# Side-chain swaps in a minibinder against an Actinomycetes transferase

The target was a transferase from Actinomycetes, or possibly one domain of it: MSDQDRLYVRTAEFARVAERIEYVNTLTSRLNALPYDDKGSRDALLSEIIGKPVPSSVTVYPPFHTHHGLGIDFGEHVFVNQGCTFMDSMGQGGIRLGDGVLIGPKTNLIATDHPVEASQRSEYLTMASITIEANAWLGAAVTVLPGVTIGRGAVVGAGTVVTKDVPANTLVTGPAACERKRWDDSAT

The starting design was a helical minibinder of 63 residues: GEEMRKEIREILKRMLKVAKEVETPGDAARLEDLFAQIPPEYQEEFADDLFEVMQAYNERMAQ

In silico complex, binder last:
Amino acid sequence: MSDQDRLYVRTAEFARVAERIEYVNTLTSRLNALPYDDKGSRDALLSEIIGKPVPSSVTVYPPFHTHHGLGIDFGEHVFVNQGCTFMDSMGQGGIRLGDGVLIGPKTNLIATDHPVEASQRSEYLTMASITIEANAWLGAAVTVLPGVTIGRGAVVGAGTVVTKDVPANTLVTGPAACERKRWDDSAT
Amino acid sequence: GEEMRKEIREILKRMLKVAKEVETPGDAARLEDLFAQIPPEYQEEFADDLFEVMQAYNERMAQ
């Protein structure tokens, strides 16, 4: 994907992105209609959504929703519980999950937004990538906003809205994310 | 209250056992389902226990 952090509405690029999103909606609709225990069929559709083979060690329980799809990158042994939404985009709107990441149900990773100024709001979309580093654990109903990195081994309490980076081996809880505890890397 | 804390300790005990023995996606799902049962307002109080569970899971997954 390109290095851009904006997508202007009145462009051929936007038209292609919009067409991709409509196509992805048909794939997630089909994915979410499959039996939860038909991992083979779900992984095939998920691979088409993300544009590359999903690792066999990854499990995503339906329902699952995305945006563009191609910006999503799963590490090994990632578990995503039911009801999650990954709002990725092209360019700087990627969503990367490191190895061993656990995502609780109904959690949203949102890498896209609109300009704050109302006069610009319909002119372009904004994007900033989300990275969930290895072995991080997000609880239920977490919302992660554009541009956030959640560090290795971090724990995000259920119901937290994460607007800023979370350091490695740190517990944050909310509703507005606040650091509660940080563990020593050498403890194990 | 106190009855809730007792329940949370039992949940954490079960989580630790699951985390040490994770083999399948169903095991990971069970771990997440248990975590979801801990009310957010109690998570700071039990942060060290949650960290222990995560460490056990991470060690298991590294094998």
């Amino acid at each position: 994907m390109s290095d851009q952090d904006r997508l202007y509405v009145r462009t051929a690029e936007f038209a292609r992105v919009a067409e991709r999103i409509e196509y992805v909606n048909t794939l997630t609709s089909r994915l979410n209609a499959l039996p939860y225990d038909d991992k083979g069929s779900r992984d095939a559709l998920l691979s088409e959504i993300i544009g590359k083979p999903v690792p066999s060690s990854v499990t995503v329980y339906p329902p699952f929703h995305t945006h563009h799809g191609l910006g999503i990158d799963f590490g090994e042994h990632v578990f995503v519980n039911q009801g999650c939404t990954f709002m990725d985009s092209m360019g700087q709107g990627g969503i990367r999950l490191g190895d061993g990441v656990l995502i609780g149900p109904k959690t949203n990773l949102i890498a896209t937004d609109h300009p704050v100024e109302a006069s610009q709001r319909s002119e372009y979309l904004t994007m900033a990538s989300i990275t969930i580093e290895a072995n991080a654990w997000l609880g239920a109903a977490v919302t992660v906003l554009p541009g956030v990195t959640i560090g290795r081994g971090a724990v995000v309490g259920a119901g937290t809205v994460v607007t800023k980076d979370v350091p490695a081996n740190t517990l944050v809880t909310g509703p507005a994310a606040c650091e509660r505890k940080r563990w020593d890397d050498s403890a194990t | 209250g106190e009855e809730m804390r007792k329940e949370i300790r039992e949940i954490l005990k079960r989580m630790l056992k699951v985390a040490k023995e994770v083999e399948t996606p169903g095991d990971a799902a069970r771990l997440e389902d248990l975590f979801a049962q801990i009310p957010p307002e109690y998570q700071e109080e039990f942060a060290d226990d949650l960290f222990e569970v995560m460490q056990a899971y991470n060690e298991r997954m590294a094998q």

The site on the target was made mostly of loops. It included the aromatic rings of Phe79, Trp137 and Trp183, a stretch of small residues from Gly157 to Thr160, and strands carrying Leu171, Thr173, Arg180 and Lys181.

None of these binders was made or assayed, so every structure and outcome here is a computed prediction. Each variant was built on the best design so far, the template, and compared with it.

## Variant 1: A28L, E32Y and D33N

These three swaps in the binder's second helix underperformed the starting design in silico. Neither design could be placed reliably on the target, leaving no contacts to explain the difference. The start remained the template.

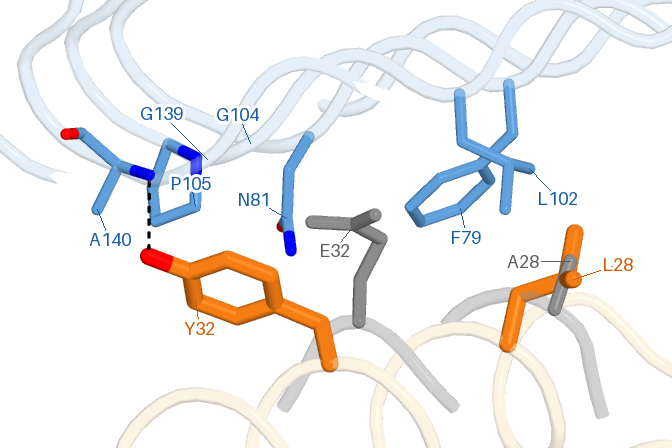
E32Y and A28L near the target's Phe79, Asn81 and Leu102, with old side chains in gray, new ones in orange and target residues in blue. Only one of the repeated predictions is pictured each time, with dashes for its possible hydrogen bonds; only those that persist from model to model count as bonds in the text.

## Variant 2: P40Q

P40Q, in the third helix, was expected to enhance affinity and was kept. The binder now took up a defined position, with Gln40 hydrogen bonding to the target backbone at Ala158 and Gly174 and resting against Thr173 and Gly174. Small residues leave their backbone accessible, which plausibly suited a glutamine amide; proline has no hydrogen bond to donate.

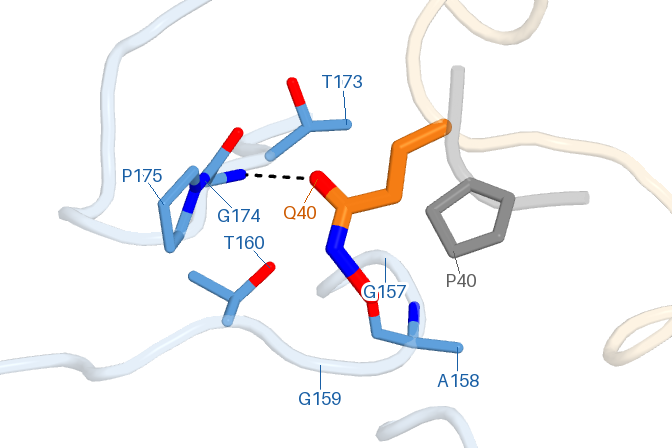
P40Q beside the target's Ala158, Thr173 and Gly174.

## Variant 3: A28T and F51Y

Together, A28T and F51Y outperformed the template in silico and were carried forward. Thr28 retained alanine's contact with the target's Phe79 and also reached Leu102. Tyr51 stayed against the target's Trp183 but gave up Ala187. Meanwhile, the binder's Glu32 gained a hydrogen bond to the target's Asn81. The second helix may have been better seated, though neither swap was tested alone.

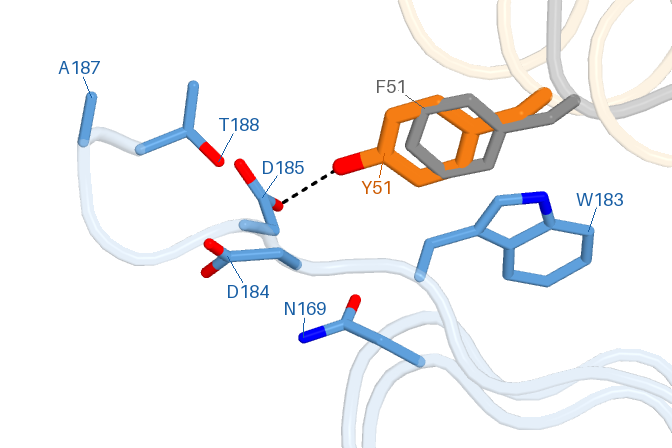
F51Y with the target's Asn169, Trp183 and Ala187.

## Variant 4: F35Y and L50A

This pair was expected to reduce affinity and was dropped. Phe35 had lain against the target's Trp137 and Gly139, whereas Tyr35 kept only Trp137, and the binder's Gln40 lost the target's Thr173. Position 50 made no lasting target contact in either form. The added hydroxyl may have fitted poorly, or removing leucine may have loosened the binder's own fold.

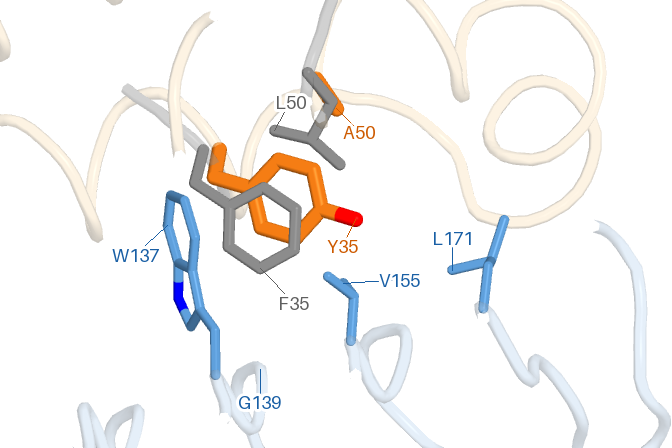
F35Y and L50A, shown with the target's Trp137, Gly139 and Val155.

## Variant 5: E44D and Q55I

With E44D and Q55I, the design underperformed badly in silico, and the template stood. Glu44 had leaned on the target's Arg180, while Gln55 had no consistent partner. Shortening the acid might have drawn it away from the arginine, but the variant had no dependable binding position in which to check that.

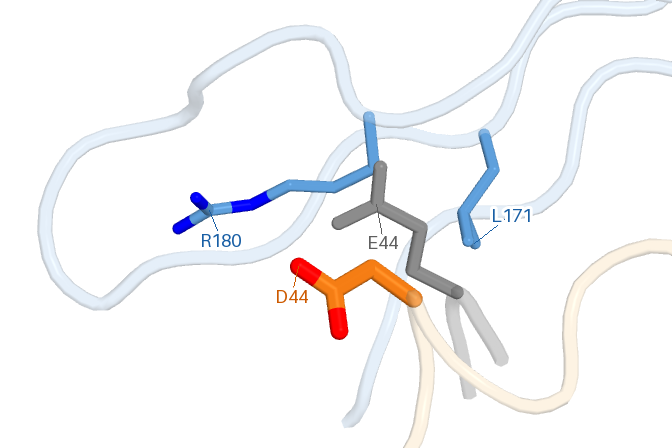
E44D near the target's Leu171 and Arg180.

## Variant 6: T28I and E32H

Predicted affinity hardly moved with T28I and E32H, and neither was adopted. Ile28 held the target's Phe79 but lost Leu102. His32 traded glutamate's hydrogen bond to the target's Asn81 for one to Trp137, and spread from Gly104 across Phe79, Leu102, Ile103 and Trp137. The binder's Gln43 also reached the target's Thr173. Gains and losses may simply have cancelled.

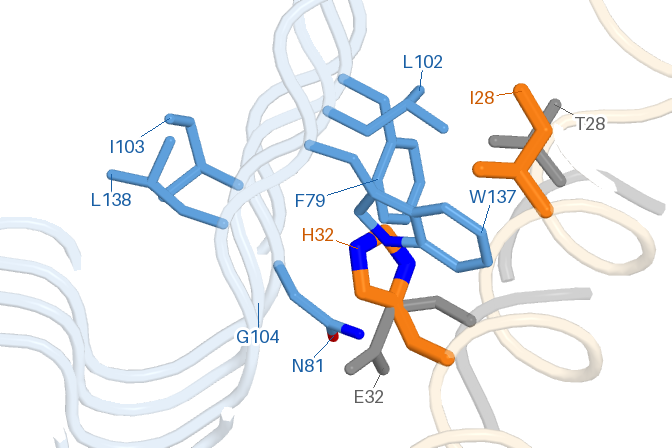
E32H and T28I among the target's Phe79, Asn81, Leu102 and Trp137.

## Variant 7: M15S, E32K and A47S

A large reduction in affinity was expected from these swaps, which were discarded. In the template, Met15 touched the target's Trp137, Glu32 bonded to its Asn81, and Ala47 nestled against its Lys181 and Trp183, with a backbone hydrogen bond to the latter. The variant could not be positioned with confidence. Making two nonpolar contact residues polar and reversing a charge were all plausible causes.

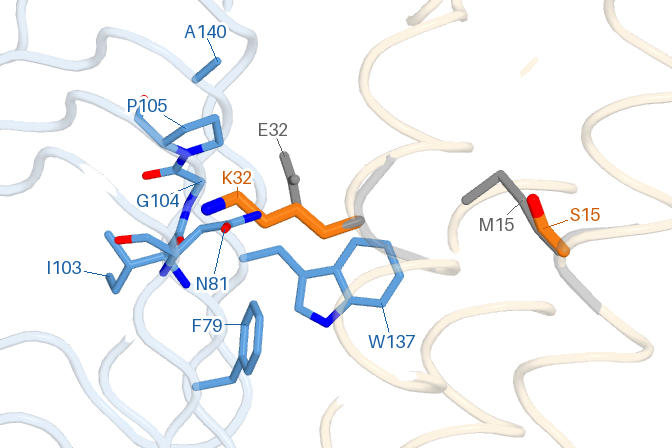
E32K and M15S laid onto the earlier design's pose, near the target's Asn81 and Trp137.

## Variant 8: E32D and F35K

This combination also underperformed by a wide margin in silico and was set aside. No reliable complex emerged. Lysine put a charge where Phe35 had covered the target's Trp137 and Gly139, which would probably be costly to bury, although this variant alone could not separate that from the shorter acid at binder position 32.

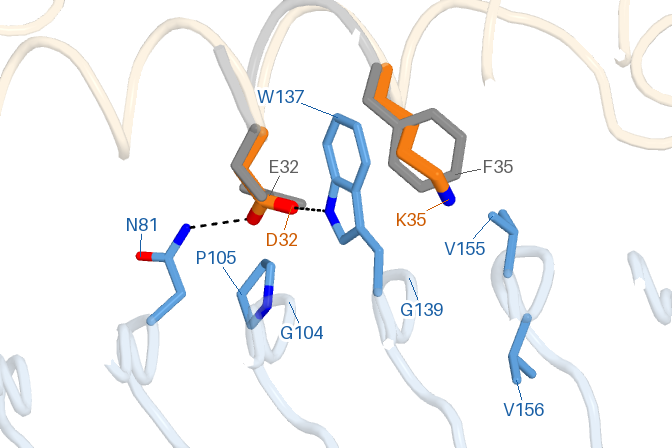
E32D and F35K with the target's Asn81, Trp137 and Gly139.

## Variant 9: E32H

On its own, E32H performed about as well as the template in silico and was not kept. Histidine again covered the target's Phe79, Leu102, Ile103, Gly104 and Trp137, and again the bond to Asn81 was missing, this time with none to Trp137. Touching more surface brought no net benefit. By comparison, T28I appeared to have been roughly neutral in variant 6.

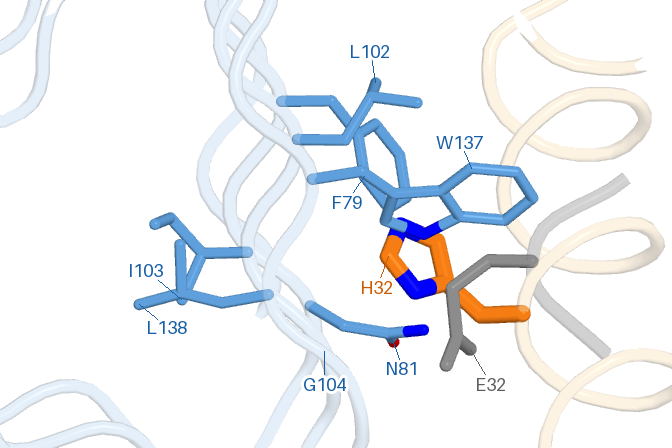
E32H beside the target's Phe79, Asn81, Leu102 and Trp137.

## Variant 10: E32D and Y51K

E32D with Y51K was expected to enhance affinity, and this became the template. Asp32 kept the hydrogen bond to the target's Asn81 and added one to Trp137. Lys51 still lay along the target's Trp183, as lysine's long hydrocarbon stem allows, and bonded to Asn169. The binder's Gln40 and Gln43 picked up the target's Ala158 and Thr173, respectively.

Either new hydrogen bond could have helped. Since aspartate was accepted here, F35K became the likelier culprit in variant 8.

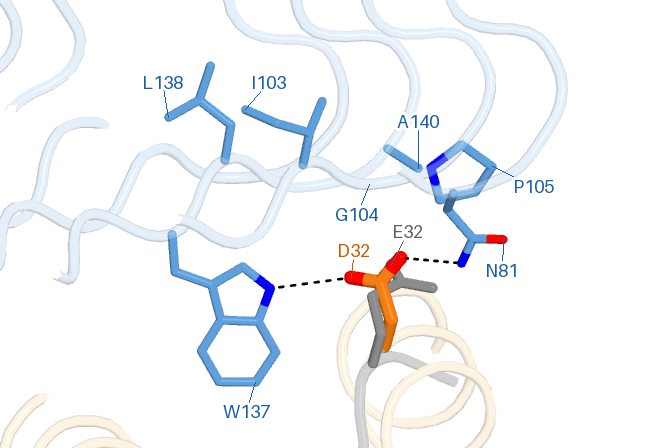
E32D with the target's Asn81, Gly104 and Trp137.

## Variant 11: E23K and Q43F

The design carrying E23K and Q43F outperformed the template in silico and replaced it. Gln43 had touched only the target's Thr173, while Phe43 extended over Gly157 and Leu171 as well, a largely nonpolar patch suited to a flat ring. Binder position 23, in a loop, had no stable target contact before or after, and Met15 slipped off the target's Trp137. The contacts pointed to Phe43, but a contribution from the charge reversal could not be excluded.

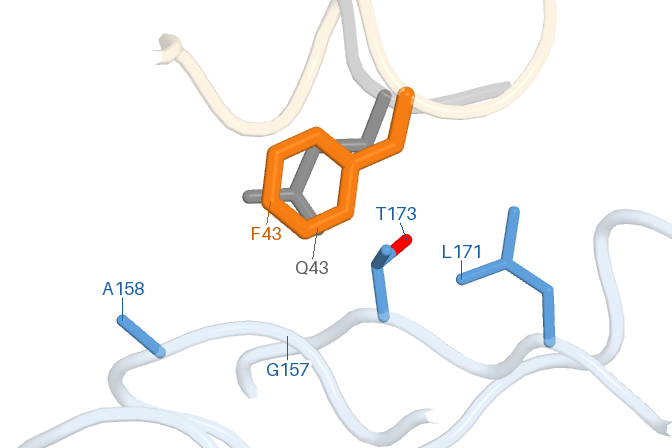
Q43F against the target's Gly157, Leu171 and Thr173.

## Variant 12: N58G

N58G left predicted affinity essentially unchanged, and the template stayed. Asn58 had rested on the target's Asn135, which glycine only grazed. The binder's Met15 regained the target's Trp137, while Gly26 lost a backbone hydrogen bond to the target's Tyr61. The binder's asparagine seemed dispensable.

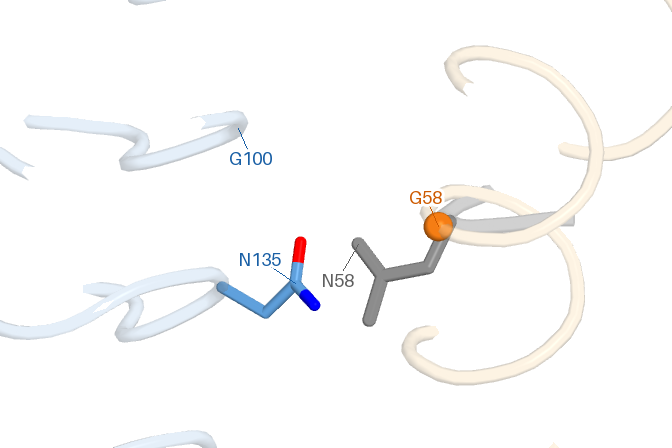
N58G near the target's Gly100 and Asn135.

## Variant 13: P25V and K51I

These swaps were expected to reduce affinity sharply and were rejected. Val25 kept the target's Thr59 but exchanged Tyr61 for Phe79. Ile51 met the target's Lys181 and Trp183, losing Thr188 and the bond to Asn169.

Elsewhere in the binder, Ala47 lost its packing against the target's Trp183, Asp48 its hydrogen bond to that residue, and Gly26 its bond to the target's Tyr61. New contacts from the binder's Met15, Ala29 and Asp32 did not compensate. Both regions were disturbed, so either swap could have been responsible.

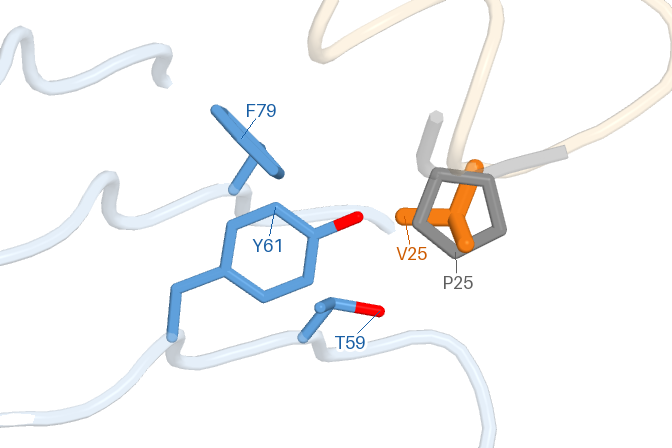
P25V with the target's Thr59, Tyr61 and Phe79.

## Variant 14: T28L

T28L underperformed in silico, so threonine was retained. Thr28 by then touched only the target's Phe79; leucine added Leu102, and the binder's Met15 recovered the target's Trp137. These contacts did not explain the decline.

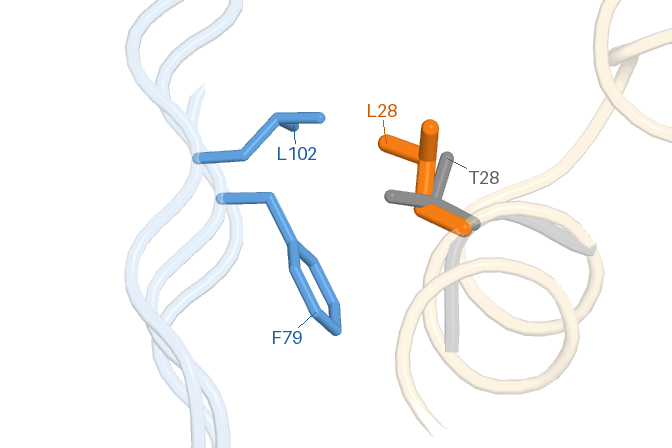
T28L beside the target's Phe79 and Leu102.

## Variant 15: V18I, M54T and N58G

Enhanced affinity was expected from this trio, and all three swaps entered the template. Met54 had spanned the target's Trp137, Gly153 and Val155; the smaller Thr54 kept Trp137 and gained a backbone hydrogen bond with Asn135, which the binder's Gly58 scarcely brushed. Ile18, like the valine before it, had no regular target contact.

The binder's Thr28 and Asp32 both reached the target's Leu102, while Pro25 and Gly26 let go of the target's Tyr61. This suggested a small resettling of the binder that could not be credited to any one swap.

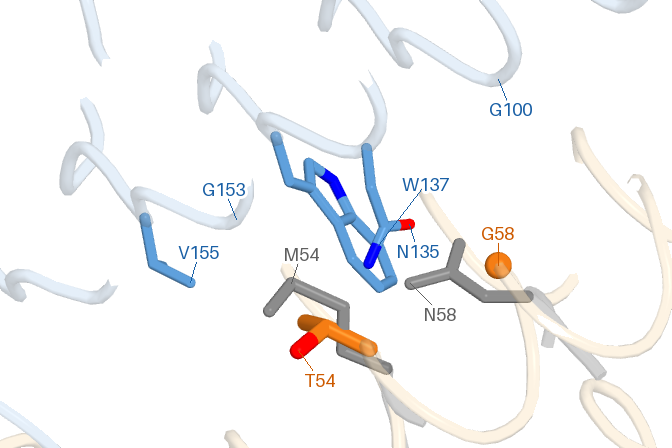
M54T and N58G with the target's Asn135, Trp137 and Val155.

## Variant 16: Q40P

Restoring proline made little difference in silico, and glutamine stayed. Gln40 had contacted the target's Gly157, Ala158 and Thr173 and bonded to the Ala158 backbone, whereas Pro40 only skimmed Ala158 and Thr173. Glutamine had mattered in variant 2, so contacts acquired since then may have made it less necessary.

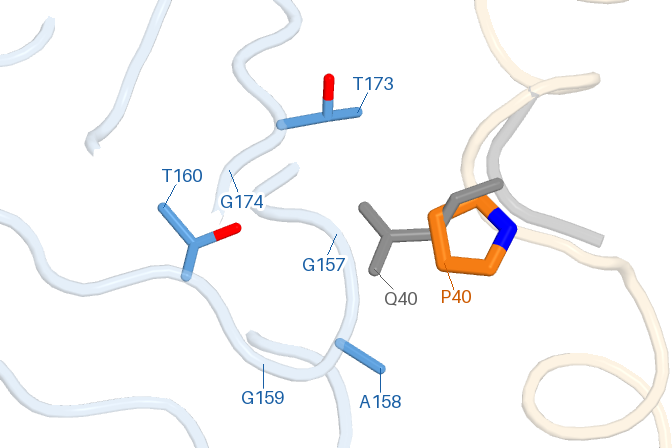
Q40P near the target's Gly157, Ala158 and Thr173.

## Variant 17: Q40F

Q40F was expected to reduce affinity and was not adopted. Phe40 lost the hydrogen bond to the target's Ala158 and made only glancing contact with Thr173 and Gly174, while the binder's Ala29 came off the target's Phe79. Proline had lost the same bond without penalty, so the ring's bulk was the more probable problem.

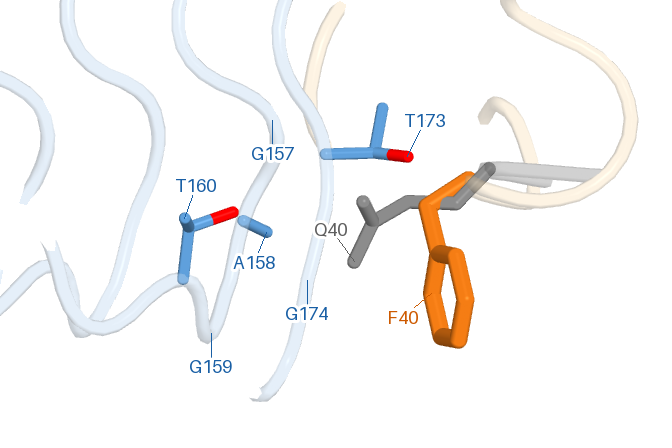
Q40F near the target's Ala158, Thr173 and Gly174.

## The final design

Variant 15 was the best overall and far outperformed the start in silico. Relative to the start, it carried V18I, E23K, A28T, E32D, P40Q, Q43F, F51K, M54T and N58G, and its interface was predicted with confidence.

Final sequence: GEEMRKEIREILKRMLKIAKEVKTPGDTARLDDLFAQIPQEYFEEFADDLKEVTQAYGERMAQ

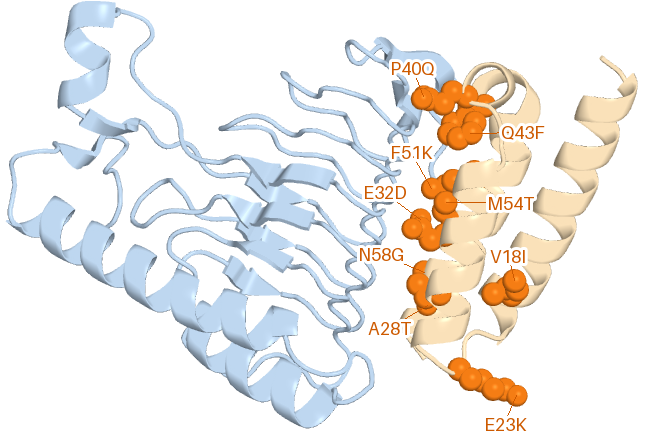
The whole final complex, with the target in pale blue, the binder in pale orange and side chains that differ from the start as orange spheres.

## What this target wants from a binder

The predictions favored surrounding the target's Trp137 with mostly nonpolar side chains, here Met15, Leu31, Phe35, Val53 and Thr54. Beside these, a short acid at binder position 32 bonded to the target's Asn81 and Trp137, and a modestly sized threonine at 28 met its Phe79 and Leu102.

Along the third helix, the favored designs had an aromatic ring at 43 over the target's Gly157, Leu171 and Thr173. Glutamine at 40 reached the target backbone, although proline served about as well in the mature interface. The target's Trp183 was held by a small Ala47, by Asp48, which also formed a salt bridge with the target's Lys181, and by Lys51, which also bonded to the target's Asn169.

The predictions argued directly against leucine at 28 and phenylalanine at 40. With less certainty, because the swaps came in combinations, they disfavored tyrosine or lysine at 35, lysine at 32, serine at 15 or 47, aspartate at 44, valine at 25 and isoleucine at 51 or 55. Extra contact alone did not reliably improve predicted affinity; the favored designs combined nonpolar packing with well-placed hydrogen bonds.